A minibinder for L-2-amino-thiazoline-4-carboxylic acid hydrolase

An arginine stands out on one helix of this bacterial L-2-amino-thiazoline-4-carboxylic acid hydrolase, its positive charge flanked by a glutamate and an aspartate. Beside it runs a strip of threonines, isoleucines and aromatic rings, where a 65-residue helical binder docks. All structures and binding effects described here come from computation, and none has been measured.

Target sequence: MSEQGEKVKLRYCESGPLHLDFHRTTNGTIAYIREKYGVEFLREIIRRTAHDVYRAIHEDLKRGDPEHLVAHWQHFMEREEADFTISRDGEEITMVVRRCPAYAWVLKRGIVPDEAFCEQTIALNNAFAEGTPFEITTKVTGEGMCVQTIRRRRDDTK

Starting binder: MSDESDDDFLEQVKKIKKTSDSPEEFDKKFMKLLKKAAKKSPSEDKKEKLKKKLQSAFKVFAFPF

Co-folded model of the target and the binder:
């Protein structure tokens, strides 16, 4: 399976630590939308991003296959030089993010992360789970730290 | 020619991405584009179009974990 088809090649994204340069605009966009239209408007945009922009990942999840999402997590965290670990315990997949590169970047620049900054992850993972056999959750554990979990919903029947 | 199609907005975001030499330049140009699009979206129908434009733009510059 080719990974190249999932990624639009963009000049700016490929010129340095990936996505670090755009985190200012991501934070500013989140803040603007939340302030002008409210957080539910922001969540709807993120939900559509999950279902449309990342349709290939969402379709795999609907088929019960989480590996495309896990590969996506590994790829972006590696590109962004995050401090993270992905581990598996049975069917449960957990990503511990000890230093989110987006959050760290905005803090380093003296930018105050918007109160909804982490919605880009929380709402995205919630939306990925919609219509699938998975629960995909995000627990913010500190500034720039979170735990994201993919867990198959319990089916106690045979 | 559509002046406000989702494809037209996305192409503008891609161009800003390709031609900006710094995150500050991108921020200024994109936020100007976003605010312009938001001013043209006073109705619920136009708010719906803004949501579609922004979901597409996030693919170009903002999809962190």
């Amino acid at each position: 399976m080719s990974e190249q088809g999932e990624k639009v090649k963009l000049r700016y994204c490929e010129s340095g630590p990936l996505h670090l340069d755009f985190h200012r605009t991501t934070n500013g966009t989140i803040a603007y939308i939340r302030e002008k239209y409210g957080v539910e408007f922001l969540r709807e945009i993120i939900r559509r991003t999950a279902h449309d922009v990342y349709r290939a990942i969402h379709e795999d999840l609907k088929r019960g296959d989480p590996e495309h999402l896990v590969a996506h997590w590994q790829h972006f965290m590696e590109r962004e030089e995050a401090d993270f670990t992905i581990s598996r315990d049975g069917e449960e997949i957990t990503m511990v993010v000890r230093r989110c590169p987006a959050y760290a970047w905005v803090l380093k620049r003296g930018i105050v992360p918007d109160e909804a900054f982490c919605e880009q992850t929380i709402a995205l993972n919630n939306a990925f789970a919609e219509g699938t056999p998975f629960e995909i959750t995000t627990k913010v554990t500190g500034e720039g730290m979170c735990v994201q979990t993919i867990r198959r919903r319990r089916d106690d029947t045979k | 020619m559509s002046d406000e199609s989702d494809d037209d907005f996305l192409e503008q975001v891609k161009k800003i991405k390709k031609t900006s030499d710094s995150p500050e330049e991108f921020d200024k140009k994109f936020m100007k584009l976003l605010k312009k699009a938001a001013k043209k979206s006073p109705s619920e129908d136009k708010k719906e179009k803004l949501k579609k434009k922004l979901q597409s733009a996030f693919k170009v510059f903002a999809f962190p974990f």

The binder meets the site mainly through its second and third helices. Each step edits the parent, meaning the best design so far, and is compared with it.

1. Four binder edits come together: tyrosine in place of Thr19, glutamine in place of Asp21, arginine in place of Pro23 and asparagine in place of Phe30. Thr19 and Asp21 graze the target's Arg11, Pro23 rests on its Tyr12 and Asp21, and Phe30 covers its Thr25. The variant ranks far worse. It has no reliable docking position, and the loss cannot be assigned to any one edit.

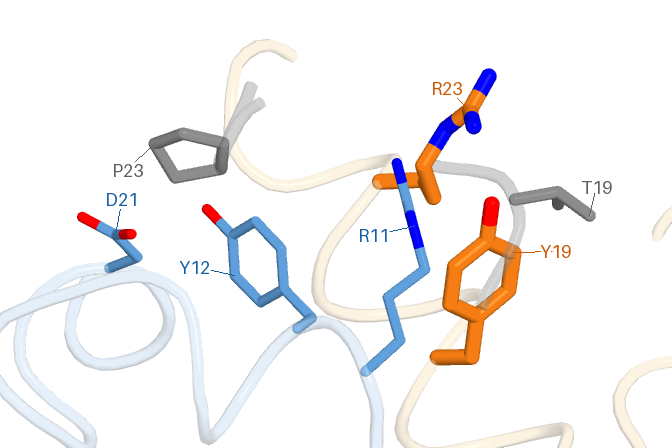
Arginine in place of Pro23 and tyrosine in place of Thr19, overlaid on the parent's pose near target Arg11, Tyr12 and Asp21, with old side chains gray, new ones orange and target residues blue. The close-ups each come from a single predicted structure, whose polar contacts are dashed; only those that persist from model to model count as bonds in the text.

2. The edit is alanine in place of Phe30, the second-helix ring lying against the target's Thr25. By the model, this binder is far less likely to bind, and its placement becomes uncertain. A methyl group probably cannot fill the space the ring occupies, whether against the target or within the binder's own fold.

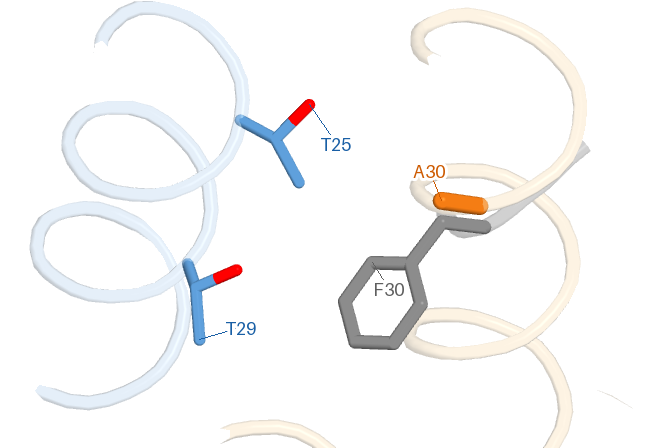
Alanine in place of Phe30, with target Thr25 and Thr29.

3. This step puts phenylalanine in place of Met31, arginine in place of Lys35, phenylalanine in place of Leu50 and glutamine in place of Lys51. The first two old residues touch the target's Tyr32, the other two touch its Phe41, and Lys51 forms a salt bridge with its Glu44. The set is predicted to destabilize the complex greatly. No dependable pose emerges, so crowding by the new rings and loss of the charge pair remain only possibilities.

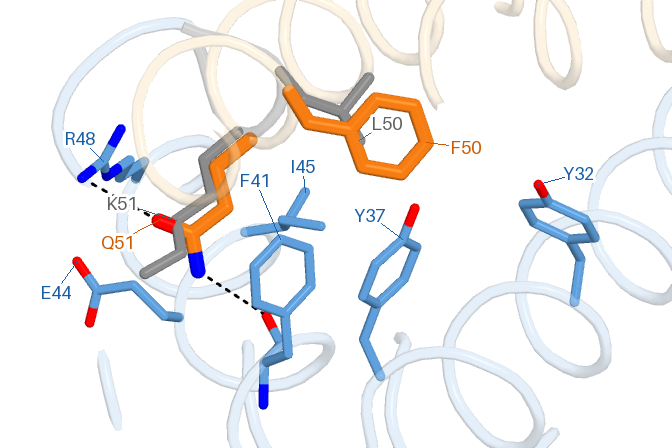
Glutamine in place of Lys51 and phenylalanine in place of Leu50, with target Tyr37, Phe41, Glu44 and Arg48.

4. Near the binder's tail comes glycine in place of Pro64, which leans on the target's Gln120. The ranking is essentially unchanged, and the parent stays. Gly64 makes a backbone hydrogen bond to Gln120, and binder Phe63 picks up the target's Ile46 and Gln120. The tail seems able to trade one set of contacts for another.

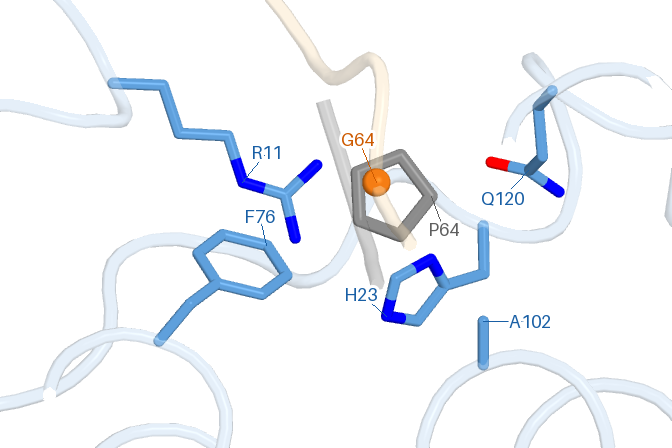
Glycine in place of Pro64, with target Phe76, Ala102 and Gln120.

5. Next is methionine in place of Phe30, the ring over the target's Thr25. Predicted binding is much weaker, and the model cannot settle on a pose. Methionine is sizeable and nonpolar, yet it fares badly just as alanine does, suggesting that this position needs the flat, rigid shape of the ring.

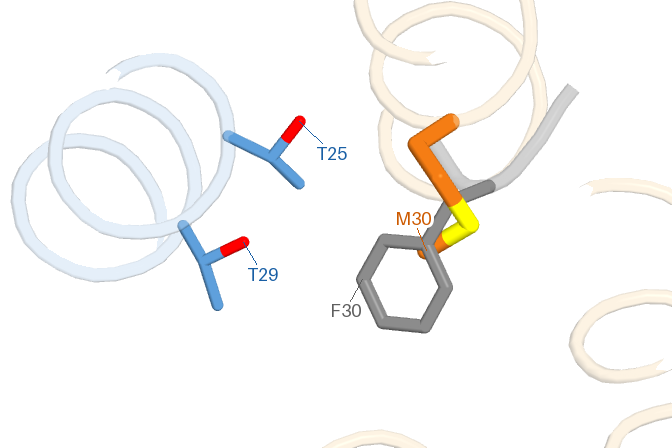
Methionine in place of Phe30, with target Thr25 and Thr29.

6. The loop before the second helix takes lysine in place of Asp21, which only brushes the target's Arg11 and Tyr12. This design ranks better and becomes the parent. Lys21 has no lasting contact with the target, although backbone hydrogen bonds appear elsewhere, from binder Phe58 to target Arg11 and from binder Phe65 to target Thr121. The contacts at the edited position do not explain the gain.

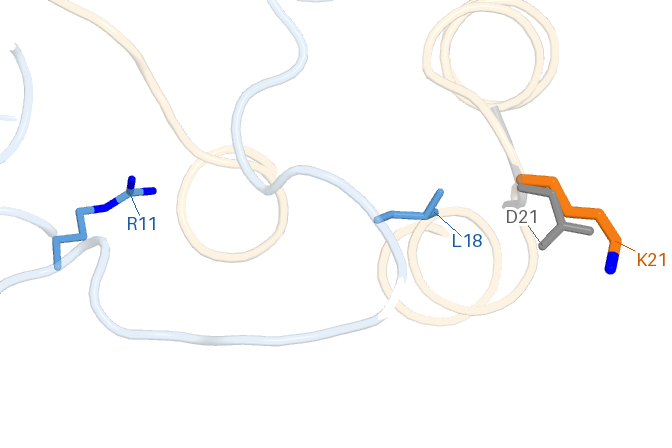
Lysine in place of Asp21, with target Arg11 and Leu18.

7. The edits are aspartate in place of Lys52, lysine in place of Gln55 and aspartate in place of Phe65. Lys52 skims the target's Arg48, Gln55 hydrogen-bonds to the target's Asp52, and Phe65 lies against its Phe76, Met77 and Thr121. The variant is predicted to bind far more tightly, and all three edits are carried forward. In a shifted pose, binder Asp52 forms a salt bridge with target Arg48, and binder Lys55 forms one with target Asp52, while Asp65 holds no steady contact. Matching the target's charges plausibly helps, even with the two Asp52 residues close together, but no edit is tested alone.

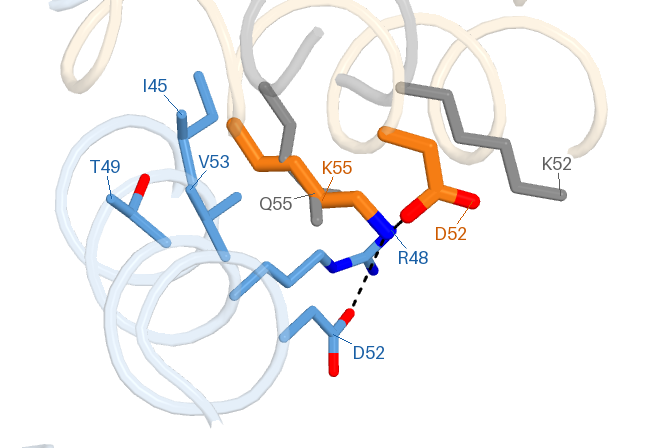
Lysine in place of Gln55 and aspartate in place of Lys52, with target Arg48, Thr49, Asp52 and Val53.

8. Late in the third helix comes serine in place of Phe61, whose ring nestles against the target's Phe22, Thr25 and Thr26. The result ranks far worse. The binder shifts, and Ser61 hydrogen-bonds to the target's Glu14 instead. That polar contact seems a poor exchange for covering a nonpolar surface.

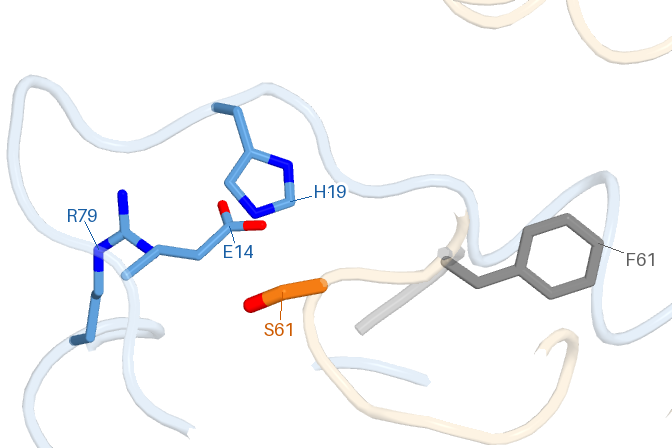
Serine in place of Phe61, with the old binder overlaid on the new pose near target Glu14, His19 and Arg79.

9. Here the binder takes asparagine in place of Asp52, arginine in place of Lys55 and methionine in place of Phe61. The first two old residues pair with the target's Arg48 and Asp52, respectively, and the ring touches its Phe22, Thr25 and Thr26. Binding is far less likely, by the model. Asn52 keeps only a hydrogen bond to Arg48, Arg55 retains the salt bridge but loses the target's Val53, and Met61 loses Thr26. Giving up the charge opposite Arg48 may matter, though the effects are not separated.

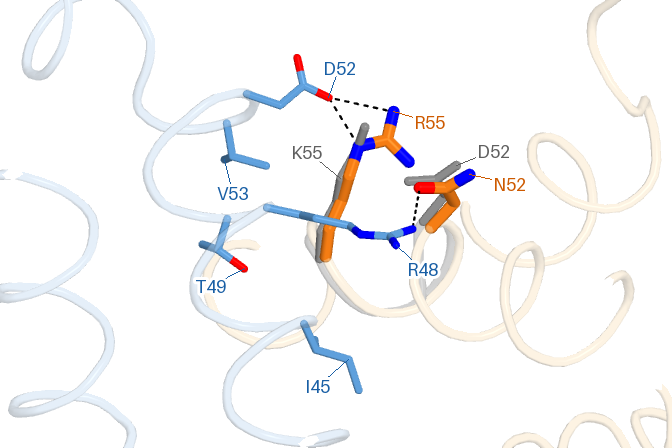
Arginine in place of Lys55 and asparagine in place of Asp52, with target Arg48, Thr49, Asp52 and Val53.

10. This step combines aspartate in place of Pro23, alanine in place of Leu34 and tyrosine in place of Phe58. Pro23 touches the target's Tyr12 and Asp21, Leu34 its Thr29 and Tyr32, and Phe58 its Ile30 and Ile45. The model predicts a much less stable complex and offers no trustworthy pose. Shrinking the leucine could leave a cavity, and a hydroxyl among isoleucines could lack a hydrogen-bond partner.

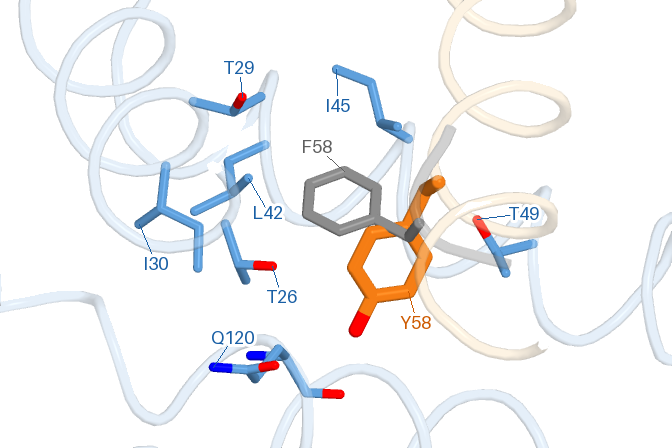
Tyrosine in place of Phe58, overlaid on the parent's pose near target Thr29, Ile30 and Ile45.

11. The edits are serine in place of Ala38, threonine in place of Ser41 and aspartate in place of Lys55. Ala38 sits against the target's Tyr32, Lys36 and Tyr37, Ser41 grazes that same Tyr37, and Lys55 pairs with the target's Asp52. The design ranks far worse and cannot be placed with confidence. Turning an attraction to target Asp52 into a repulsion is a plausible cause, though the other edits may contribute.

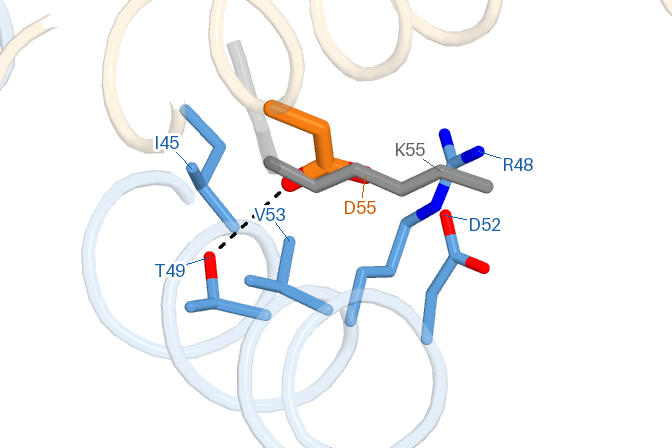
Aspartate in place of Lys55, with target Arg48, Thr49 and Asp52.

12. The binder receives proline in place of Leu34, methionine in place of Lys35, isoleucine in place of Phe61 and tryptophan in place of Asp65. Leu34 and Lys35 meet the target's Tyr32, Phe61 covers the patch around its Thr25, and Asp65 has no regular partner. Far weaker binding is predicted, with no clear docking position. Proline is one suspect, since it lacks the backbone hydrogen that a residue within a helix normally donates.

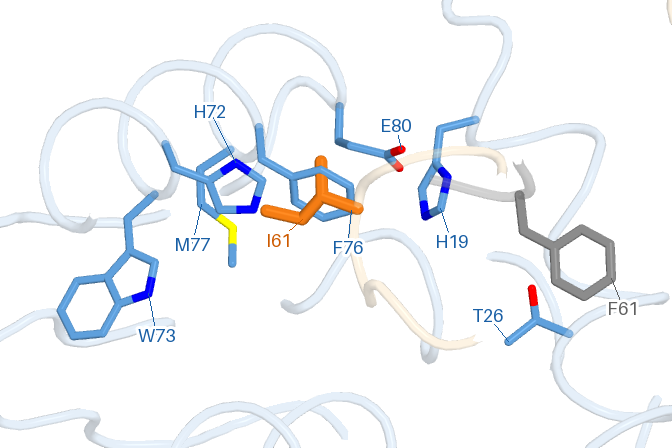
Isoleucine in place of Phe61, overlaid on the parent's pose near target His19, Thr26, Phe76 and Met77.

13. This step brings asparagine in place of Asp27, tyrosine in place of Ala38, serine in place of Glu48 and methionine in place of Val60. Asp27 touches the target's Arg24 and hydrogen-bonds to its Thr25, Ala38 meets its Tyr32, Lys36 and Tyr37, Glu48 pairs with its Arg48, and Val60 brushes its Phe22. The variant is much less likely to bind, by the model. Asn27 and Tyr38 keep the old partners, Met60 finds none, and Ser48 swaps the salt bridge for a hydrogen bond. Removing acids beside target arginines may account for part of the drop.

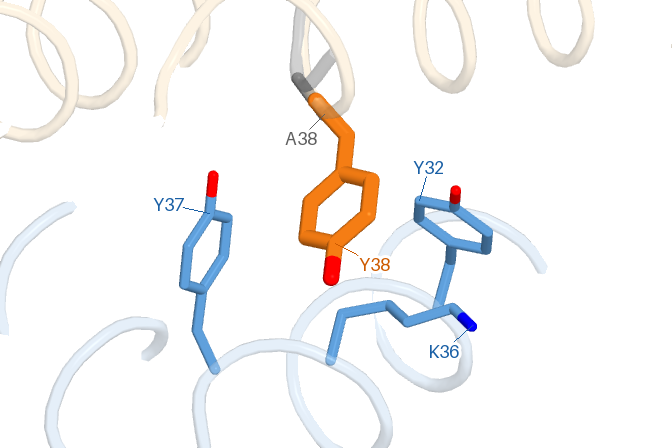
Tyrosine in place of Ala38, with target Tyr32, Lys36 and Tyr37.

14. The edits are tryptophan in place of Lys51, asparagine in place of Ala62 and tryptophan in place of Pro64. Lys51 stretches across the target's Phe41, Glu44, Ile45 and Arg48, Ala62 lightly touches its His19, Tyr54 and Phe76, and Pro64 now rests on its Leu18 and Arg79. Together they are predicted to destabilize the complex severely. The pose moves, Trp51 loses Phe41 and Glu44, and Trp64 finds no stable contact. Asn62 gains a hydrogen bond to target Tyr54, apparently too little to compensate.

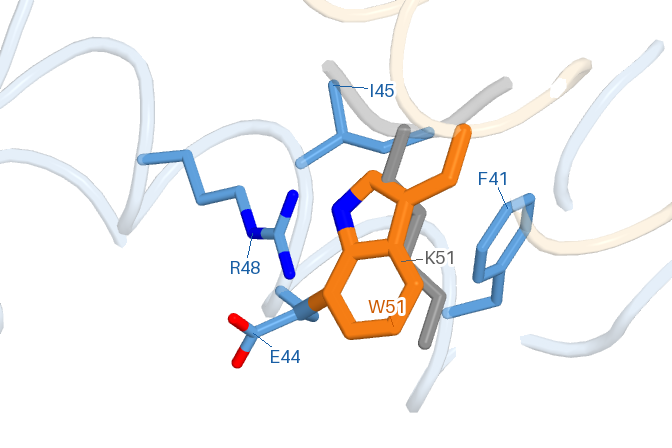
Tryptophan in place of Lys51, with target Phe41, Glu44, Ile45 and Arg48.

15. The third helix takes glycine in place of Glu48, arginine in place of Lys51 and methionine in place of Lys55. All three old residues contact the target's Arg48, Glu48 through a salt bridge, and Lys55 also pairs with the target's Asp52. This combination ranks far worse. Arg51 gains a salt bridge to target Glu44, but those from binder positions 48 and 55 disappear. Their loss probably outweighs the gain, and glycine may also loosen the helix.

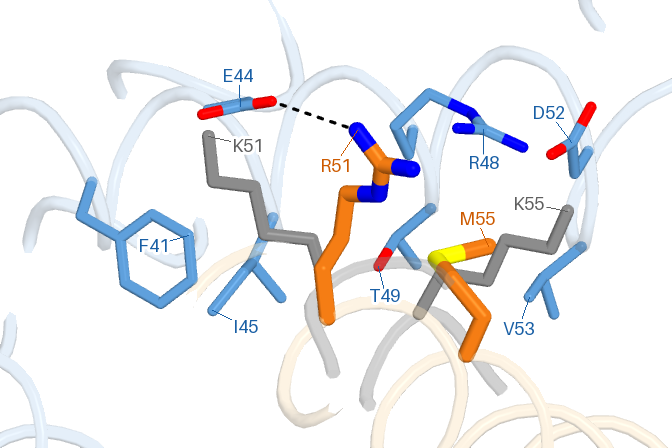
Arginine in place of Lys51 and methionine in place of Lys55, with target Glu44, Arg48 and Asp52.

16. The edit is asparagine in place of Phe61, the ring against the target's Phe22, Thr25 and Thr26. The binder is predicted to bind far more weakly. As with serine, the pose shifts and the new side chain hydrogen-bonds to the target's Glu14. Both results suggest that a small polar residue here cannot hold the helix against its original patch.

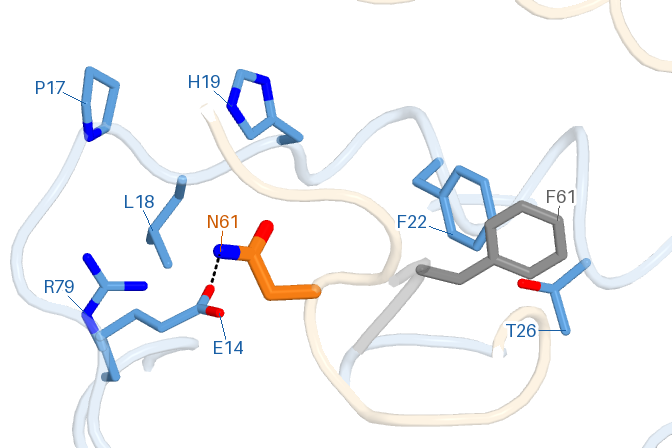
Asparagine in place of Phe61, with target Glu14, His19, Phe22 and Thr26.

17. Midway along the third helix comes tryptophan in place of Leu54, which contacts the target's Ile33 and Ile45. The design ranks worse. Trp54 keeps both isoleucines and reaches the target's Tyr37, but binder Leu50 loses touch with target Phe41. The large ring may crowd the site, so that an added contact brings no better fit.

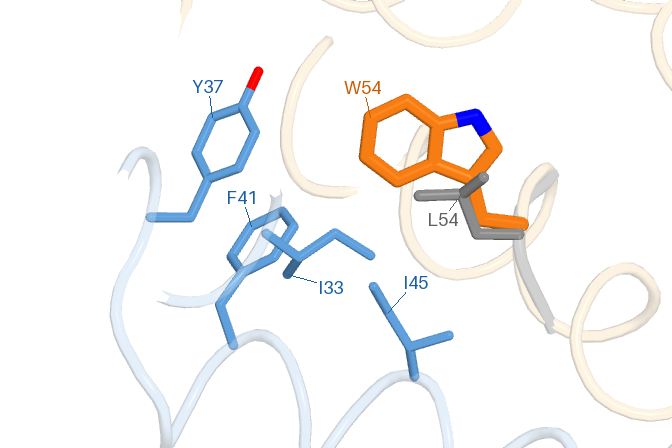
Tryptophan in place of Leu54, with target Ile33, Tyr37, Phe41 and Ile45.

18. This step combines glutamate in place of Pro23, aspartate in place of Glu48, valine in place of Leu54 and methionine in place of Phe61. Pro23 touches the target's Tyr12 and Asp21, Glu48 pairs with its Arg48, Leu54 meets its Ile33 and Ile45, and Phe61 covers its Phe22, Thr25 and Thr26. By the model, the variant is more likely to bind, and it becomes the parent with all four edits. Glu23 forms salt bridges with the target's Arg24 and Arg109 and touches its Trp105, while binder Asp27 also pairs with Arg24. Asp48 keeps its salt bridge, Val54 retains only Ile45, and Met61 only Thr25. The new charge pairs may outweigh the lighter packing, although no edit can be credited alone.

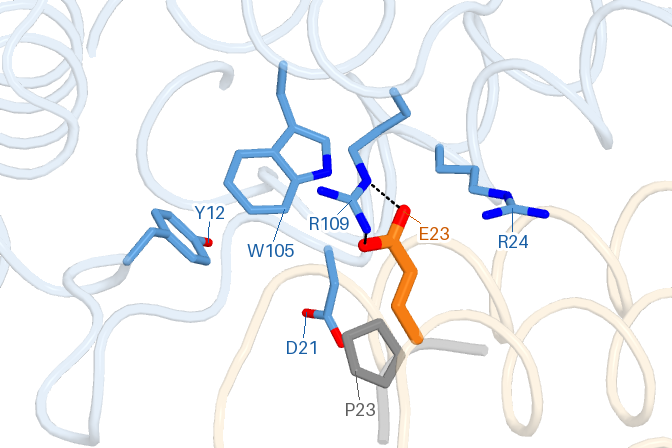
Glutamate in place of Pro23, with target Asp21, Arg24, Trp105 and Arg109.

19. The edits are glutamine in place of Asp48, leucine in place of Val54, tryptophan in place of Lys59 and threonine in place of Met61. The old residues contact the target's Arg48, Ile45, Val53 and Thr25, respectively. The variant ranks far worse and has no credible pose. Leucine serves at position 54 in earlier parents, so suspicion falls more on the lost acid, the bulky tryptophan or the small polar threonine.

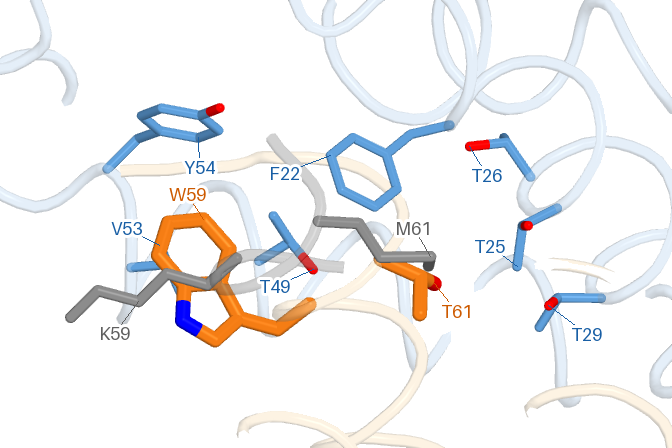
Threonine in place of Met61 and tryptophan in place of Lys59, with target Phe22, Thr25, Val53 and Tyr54.

The best design overall comes from step 18. It ranks far better than the start, and its interface is predicted with confidence. It carries Lys21 from step 6, Asp52, Lys55 and Asp65 from step 7, and Glu23, Asp48, Val54 and Met61 from step 18.

Final binder: MSDESDDDFLEQVKKIKKTSKSEEEFDKKFMKLLKKAAKKSPSEDKKDKLKDKVKSAFKVMAFPD

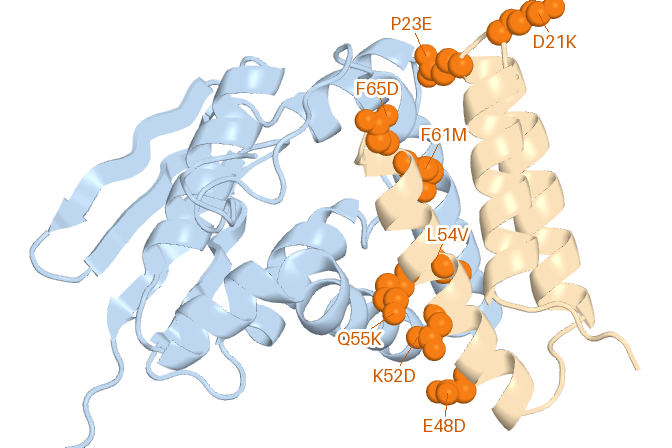
The whole final complex, with the target pale blue, the binder pale orange and the side chains that differ from the start as orange spheres.

For this target, the predictions favor a nonpolar center with matched charges at its edges. In the center, they favor phenylalanine at binder position 30, over the target's Thr25, and a sizeable nonpolar residue such as phenylalanine or methionine at 61. Position 54, facing target Ile45, suits leucine or valine. Binder Met31, Leu34 and Phe58 complete the packing around target Thr29, Tyr32 and Ile45, though none is tested alone.

At the edges, the favored designs put acids at binder positions 23, 24 and 27, facing the target's Arg24 and Arg109, and at 48 and 52, facing its Arg48. They keep lysine at 51, across target Phe41 and Glu44, and at 55, opposite target Asp52. This charge pattern rests on grouped edits, so each individual pairing is less certain.

The predictions disfavor replacing binder Phe30, placing small polar residues at 61 and forcing tryptophan into 54. Variants that remove the acids facing the target's arginines, or the positive charge at binder position 55, also rank poorly.